Designing a minibinder for a transglycosylase SLT domain-containing protein from Chloroflexota bacterium

The target is a transglycosylase SLT domain-containing protein from Chloroflexota bacterium, and the sequence used here may be one domain of it.

Target sequence: MVLAEPRLREVLRAAGWPRSELDNAVTIAFHESRWNPRAINSDDPSGGSYGLFQINGWWKYFGEDEVGERFDPVLAVRPLYNARYALRIWRKSGWKPWSTKRFI

Starting binder, a 77-residue minibinder: SKLEEELEELIERLKELAEKNPKYINVYNQVIEYKRRSEKLVEKLGADSPEGKKVMERLTKKMIEFIKFVLKFAASQ

The two are predicted to dock like this:
């Protein structure tokens, strides 16, 4: 079930994304998942890429070390969980982990 | 150490894989940046201290296991 943009923006606000970054986050999520919270790419060599922001298996293995909480791929298809975890990453590293940053 | 030598060998194999196939560039860069930060943490803790040695060993083993997973995935393609 692909999200419409207004619903995605509600999810991003609820996750805590700063207003200044909402347009960027909408754009990144579009190029990562086309706003499909159930998008899964099993061809990612780190153990898959999951959900709105295509967060990958690296964060399952190293998320606790990197951002204080391991990423759970089971929860990854939940829009709010994925957007909150992407915010943890963004607060640490900005958009560096997303090659789709070229679109913002 | 033997673990550090194994890690360096595995990183070189991952680098070669990423040079041949763009699919692996991201995981390679993630490992390199993680290694850099791990080394800084160990330096701050004291590389010769018991705490620094334990952290170095733990982080090195995690990187080794992750790279082996990635190389096994690549071999299965």

Every structure and every outcome described below is computed; nothing was measured in the laboratory, so binding effects are predictions only.

The first candidate carries two substitutions on helix 3 of the binder, p.Lys62Val and p.Phe66Val. Its predicted binding is far weaker than that of the starting design, which remains the running best. Before the change, Lys62 packs against the target's Phe62, forms a salt bridge with its Asp65 and hydrogen-bonds to the backbone of its Tyr61. Phe66 packs against the target's Ser46, Trp58, Tyr61 and Phe62. With both valines in place, the model no longer settles on a reliable placement of the binder. Valine has neither lysine's charge nor phenylalanine's aromatic bulk, which probably matters here, but this pair cannot show which loss counts more.

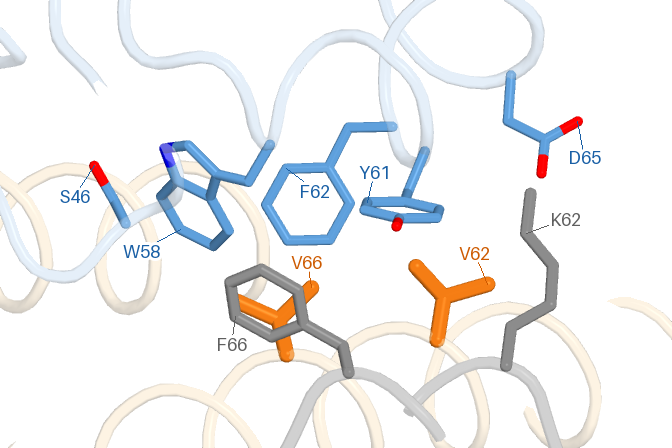
Close-up of p.Lys62Val and p.Phe66Val, old side chains gray and new ones orange, with the target's Ser46, Trp58, Tyr61, Phe62 and Asp65 in blue. Each close-up shows one of several predicted models, with close polar atoms joined by dashes; the text counts only contacts that most of the models share.

The next candidate changes two helix 2 residues, p.Lys23Leu and p.Val31Ile. Predicted binding is about the same, so the running best stays as it was. Lys23 packs on the target's Asp43 and Pro45 and forms a salt bridge with Asp43; Leu23 keeps only the contact with Pro45. Meanwhile Ile31 packs on the target's Trp58, which Val31 hardly reaches. One plausible reading is that added greasy contact offsets the lost charge pair, though the two effects are not separated.

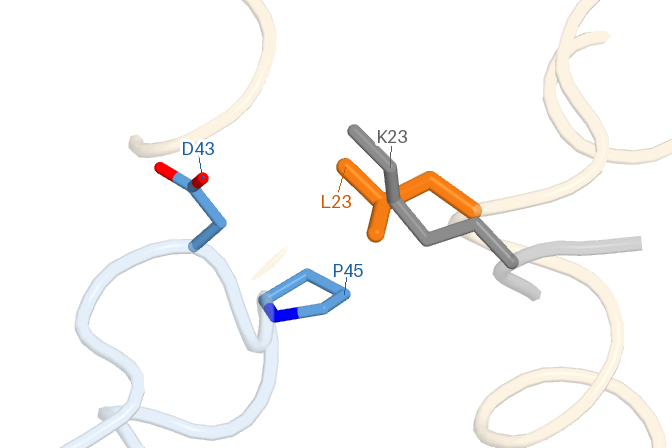
Close-up of p.Lys23Leu beside the target's Asp43 and Pro45.

Another candidate combines p.Arg37Lys on helix 2 with p.Ile67Leu on helix 3. It is a better predicted binder and becomes the running best, so Lys37 and Leu67 are carried forward. Arg37 forms a salt bridge with the target's Glu66 but also sits close to the target's Lys92, which has the same positive charge. Lys37 keeps the salt bridge without that close like-charge approach, which may be why the pair helps. Residue 67 has no steady contact with the target before or after, so its share is unclear.

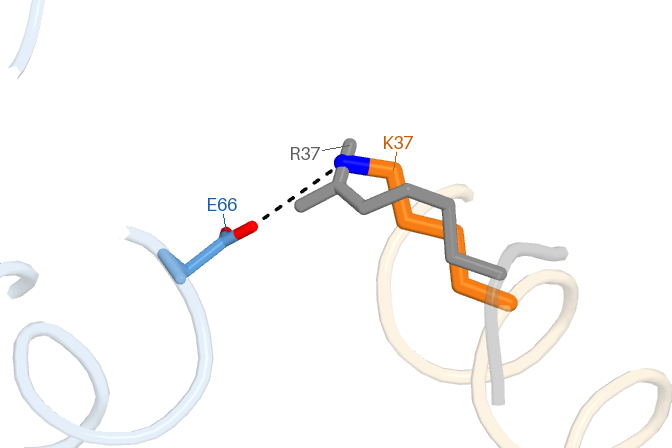
Close-up of p.Arg37Lys beside the target's Glu66.

Position 37 changes again in a candidate with p.Lys37Glu and p.Phe66Leu. Together they are computed to be highly unfavorable, and the running best is kept. Lys37 had been paired with the target's Glu66, while Phe66 had been packed among Ser46, Trp58, Tyr61 and Phe62 of the target. The model gives no dependable placement for this variant. Putting a glutamate where the partner is also a glutamate would be expected to repel, but the leucine arrives at the same time, so the blame cannot be divided here.

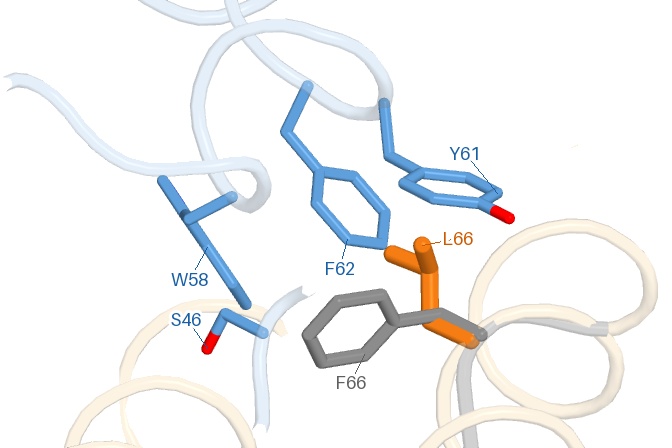
Close-up of p.Phe66Leu, the variant laid onto the earlier design's pose, with the target's Ser46, Trp58, Tyr61 and Phe62.

On helix 2, a single substitution, p.Gln30Ile, is predicted to impair binding, and the running best does not change. Both Gln30 and Ile30 pack on the target's Trp58, so the direct contact survives. Elsewhere, the binder's Val27 gains packing on the target's Ser46 and Pro45, and Met63 gains packing on Phe62, yet Lys62 loses its hydrogen bond to the backbone of Tyr61. That lost polar contact may outweigh the new greasy ones.

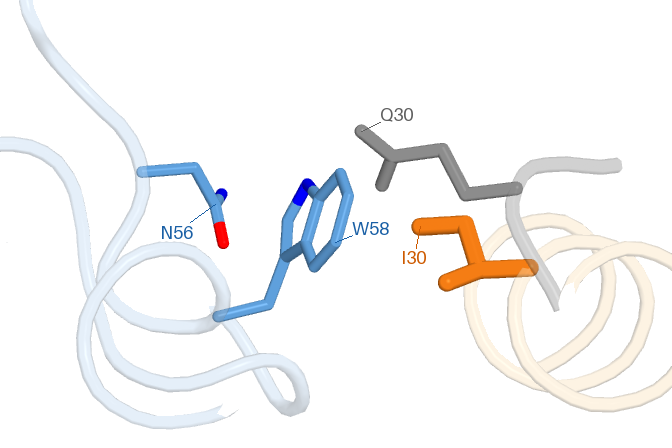
Close-up of p.Gln30Ile with the target's Asn56 and Trp58.

Position 23 returns with p.Lys23Ile alone. The candidate is predicted to bind about as well as the running best, which is retained. As with leucine, isoleucine keeps the packing on the target's Pro45 and gives up the salt bridge with Asp43. The binder's Glu65 also loses its packing on the target's Tyr61. The Asp43 salt bridge therefore seems to contribute little overall in the model.

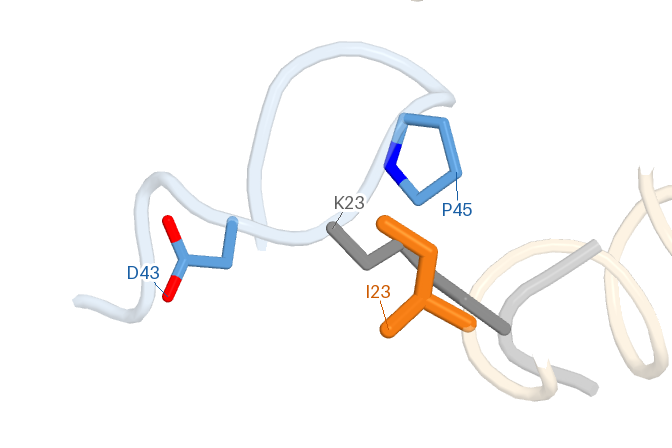
Close-up of p.Lys23Ile beside the target's Asp43 and Pro45.

Now p.Phe66Leu is tried by itself. The predicted binding is far weaker, and the running best stands. Phe66 touches four target residues, Ser46, Trp58, Tyr61 and Phe62, three of them aromatic; with Leu66 the model again finds no reliable placement. Since nothing else changes, this one substitution is enough to cause a large predicted loss. Leucine is greasy too, so the likely shortfall is the aromatic ring and its size, not hydrophobicity alone.

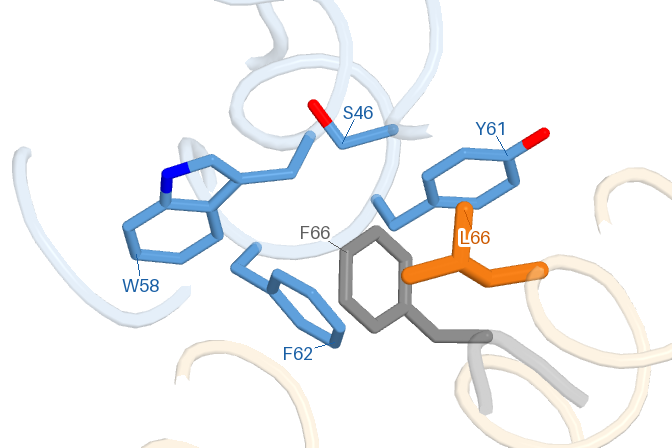
Close-up of p.Phe66Leu among the target's Ser46, Trp58, Tyr61 and Phe62.

Two helix 3 phenylalanines change in the next candidate, p.Phe66Met and p.Phe69Asn. The combination is expected to hurt binding, and the running best is unchanged. Met66 still packs on the same four target residues as Phe66. Asn69 trades packing on the target's Gly47 for a hydrogen bond to Tyr61. However, Tyr34 loses its hydrogen bond to the target's Asp65, and Lys62 loses the one to the backbone of Tyr61. These losses may explain the result better than the small packing gains by Val27, Met63 and Phe73, but neither substitution can be singled out.

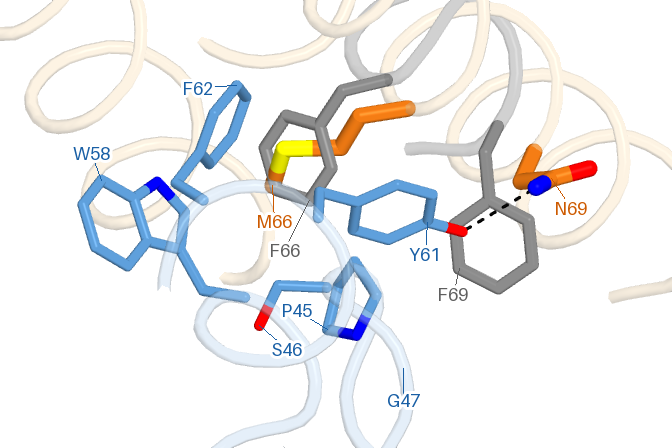
Close-up of p.Phe66Met and p.Phe69Asn with the target's Pro45, Ser46, Gly47, Trp58, Tyr61 and Phe62.

A helix 2 pair follows, p.Gln30Met with p.Lys37Arg, the latter restoring the original arginine. It is a poorer predicted binder, and the running best holds. Met30 still packs on the target's Trp58 and Arg37 still pairs with Glu66. What disappears is the Lys62 hydrogen bond to the backbone of Tyr61, just as it did with Ile30. That loss is a reasonable suspect, though the return of arginine could also contribute.

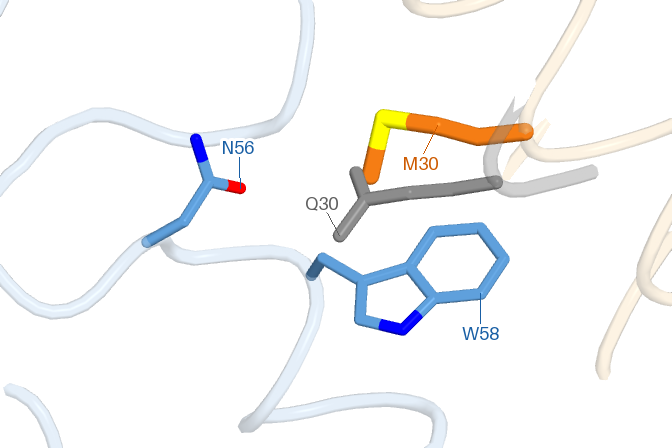
Close-up of p.Gln30Met with the target's Asn56 and Trp58.

On helix 3, p.Leu59Arg is tested alone. It is predicted to improve binding, and the candidate becomes the running best, with Arg59 carried forward. Leu59 hardly reaches the target's Asp65, whereas Arg59 packs on it and forms a salt bridge. Tyr34 also gains packing on Asp65, and Met63 on Phe62. A positive side chain facing an acidic residue is the likely source of the gain.

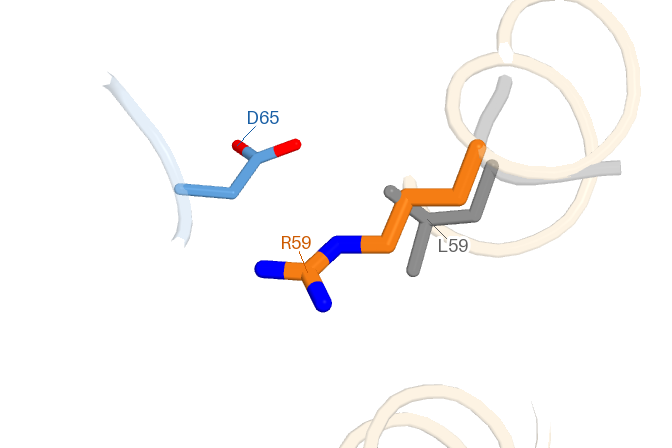
Close-up of p.Leu59Arg beside the target's Asp65.

The neighboring basic residues are altered by p.Arg58Met and p.Lys62Pro. Predicted binding is weaker, so the running best remains. Arg58 had a salt bridge with the target's Asp65, and Met58 has no steady contact. Pro62 keeps packing on Phe62 but loses both the salt bridge with Asp65 and the hydrogen bond to the backbone of Tyr61. Loss of charge near Asp65 probably contributes, and proline may also disturb the helix; the pair leaves these possibilities tangled.

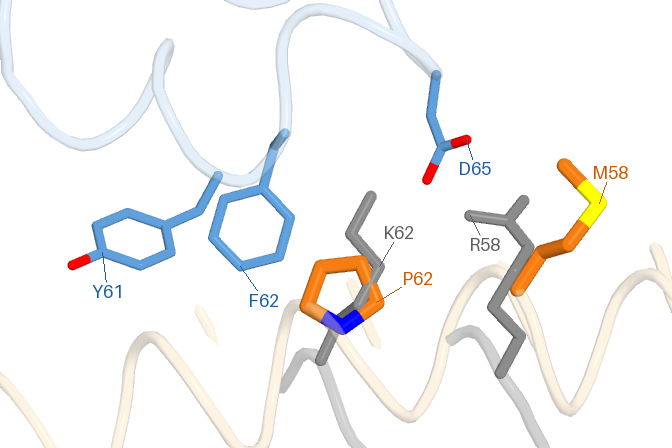
Close-up of p.Arg58Met and p.Lys62Pro with the target's Tyr61, Phe62 and Asp65.

At the binder's first residue, in a loop, comes p.Ser1Asn. It makes no clear difference to predicted binding, and the running best is kept. Neither serine nor asparagine has a steady contact with the target, which fits the flat result.

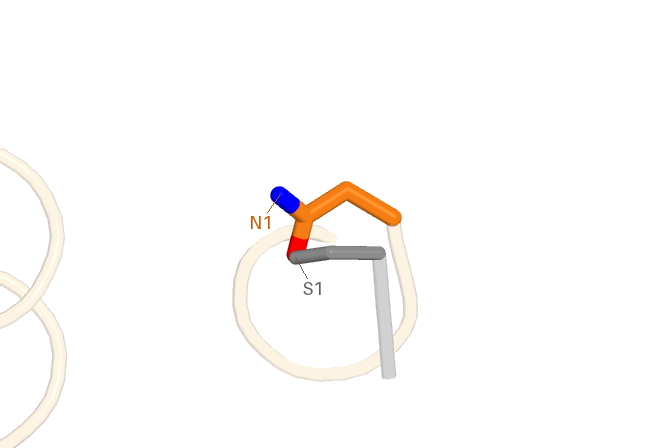
Close-up of p.Ser1Asn, with no target residue close enough to be drawn.

The next candidate joins p.Gln30Tyr on helix 2 to p.Phe73Ser on helix 3. Its predicted binding is roughly level with the running best, which stays in place. Tyr30 packs on the target's Trp58, as Gln30 did. Ser73 gives up Phe73's packing on Asp43 and Pro45, and Lys23 and Glu65 each lose a packing contact. Perhaps the larger aromatic side chain at 30 compensates for the smaller one at 73, but the contacts do not prove it.

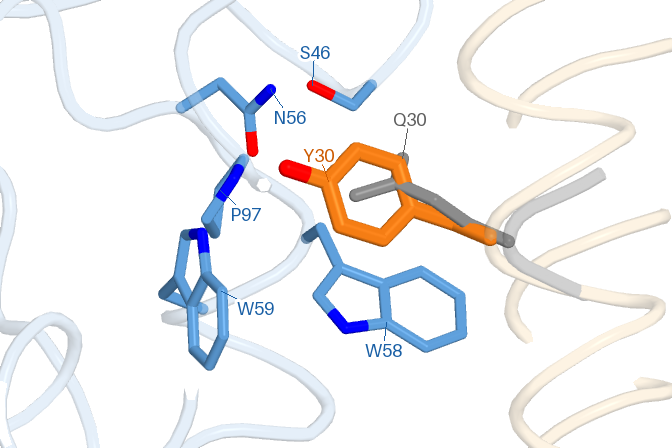
Close-up of p.Gln30Tyr with the target's Ser46, Asn56, Trp58, Trp59 and Pro97.

Position 73 changes once more, with p.Phe66Tyr and p.Phe73Val together. The pair is computed to be unfavorable, leaving the running best as it was. Tyr66 keeps all four of Phe66's packing contacts and adds a hydrogen bond to the backbone of the target's Ser46. Val73 has no steady contact, and both Lys23 and Val70 stop packing on Pro45. The thinner contact around Pro45 may be the cost, although an effect of the added hydroxyl cannot be excluded.

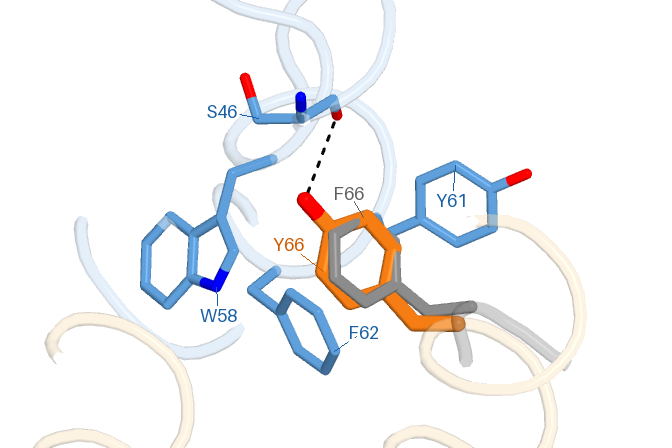
Close-up of p.Phe66Tyr with the target's Ser46, Trp58, Tyr61 and Phe62.

Another helix 3 pair is p.Arg58Ile with p.Phe66Asn. It is a weaker predicted binder, and the running best survives. Ile58 loses the salt bridge with the target's Asp65. Asn66 still packs on Tyr61 and Phe62 but no longer on Ser46 or Trp58, and Lys62 loses its contacts with Tyr61 and Phe62. A small polar side chain is probably a poor replacement for phenylalanine among aromatic residues, though Ile58 may share in the loss.

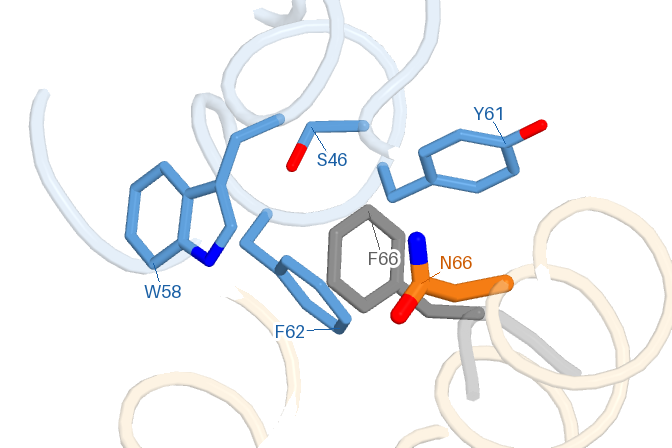
Close-up of p.Phe66Asn with the target's Ser46, Trp58, Tyr61 and Phe62.

Helix 2 is next, with p.Tyr34Leu alone. The change is expected to hurt, and the running best is retained. Tyr34 packs on the target's Trp58, Phe62 and Asp65 and hydrogen-bonds to Asp65; Leu34 packs only on Phe62. The Lys37 salt bridge with Glu66 and the Lys62 hydrogen bond to the backbone of Tyr61 are lost too. Leucine lacks both the ring and the hydroxyl, a likely reason for the decline.

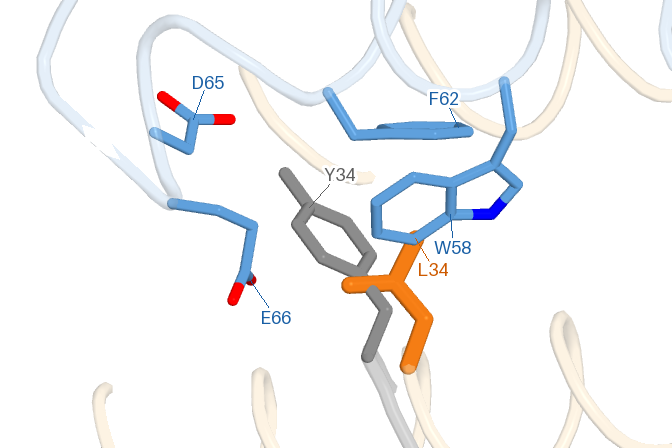
Close-up of p.Tyr34Leu with the target's Trp58, Phe62, Asp65 and Glu66.

Then p.Arg58Lys is examined without a partner. Predicted binding is about the same, and the running best does not move. Arg58 forms a salt bridge with the target's Asp65, while Lys58 makes no steady contact. With Arg59 and Lys62 still paired to Asp65, the third salt bridge may be largely redundant.

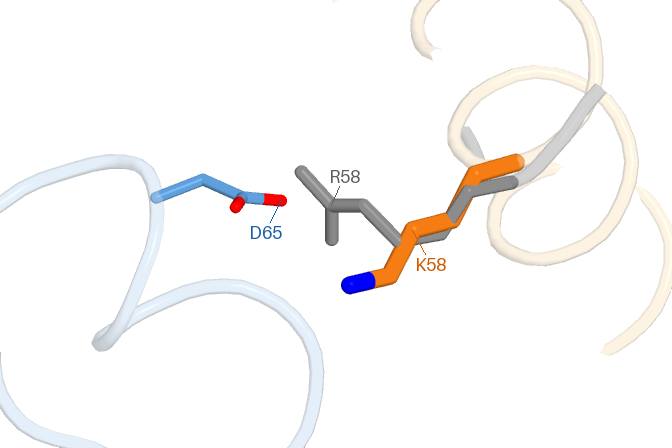
Close-up of p.Arg58Lys beside the target's Asp65.

A further candidate has p.Ile11Leu on helix 1 and p.Phe69Pro on helix 3. Predicted binding is stronger, so it becomes the running best. Residue 11 has no steady target contact in either form. Phe69 packs on the target's Gly47, whereas Pro69 only just approaches Tyr61. The contacts do not explain this gain, and the two substitutions are not separated.

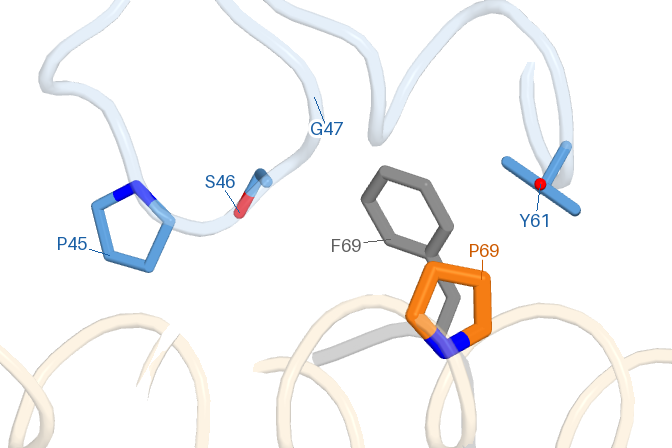
Close-up of p.Phe69Pro with the target's Pro45, Ser46, Gly47 and Tyr61.

That last candidate is the overall best, and its predicted binding is far stronger than the starting design's. It differs by p.Ile11Leu, p.Arg37Lys, p.Leu59Arg, p.Ile67Leu and p.Phe69Pro.

Final binder: SKLEEELEELLERLKELAEKNPKYINVYNQVIEYKRKSEKLVEKLGADSPEGKKVMERRTKKMIEFLKPVLKFAASQ

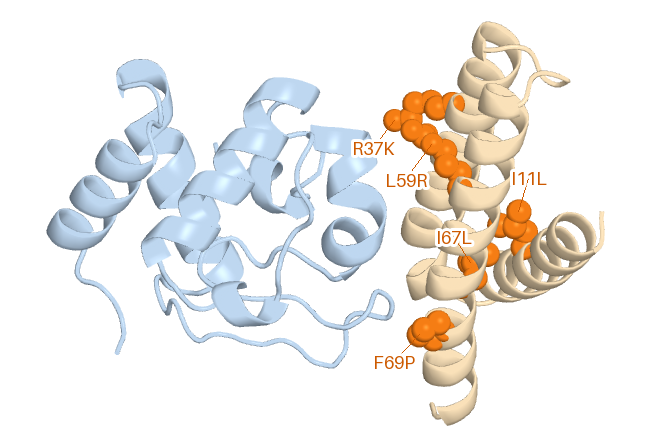
The whole final complex, target pale blue and binder pale orange, with side chains that differ from the start shown as orange spheres.

For this target, the predictions favor an aromatic core on the binder flanked by positive charge. Position 66 most clearly wants phenylalanine: leucine alone causes a large predicted loss, and no other replacement tried there, always in company, does well. Tyrosine suits position 34, where it meets Trp58, Phe62 and Asp65 of the target; leucine is a poor substitute.

Around the acidic Asp65 and Glu66, basic side chains are favored. Arg59 has the clearest support, and Lys37 looks preferable to arginine or glutamate, though it was always tested with a partner. Lys62 is worth keeping: its hydrogen bond to the backbone of Tyr61 is missing from several of the weaker candidates. Position 58 tolerates lysine, so its own salt bridge seems dispensable.

At position 30, glutamine is safer than isoleucine, and probably than methionine; tyrosine may be acceptable. Near Pro45, position 23 accepts lysine or isoleucine, and probably leucine, while the need for phenylalanine at 73 is unsettled. Proline at 69 belongs to the best predicted design, but only alongside Leu11, so it is no general license to put proline in a helix. Above all, the predictions advise against shrinking Phe66 or placing negative charge opposite Glu66.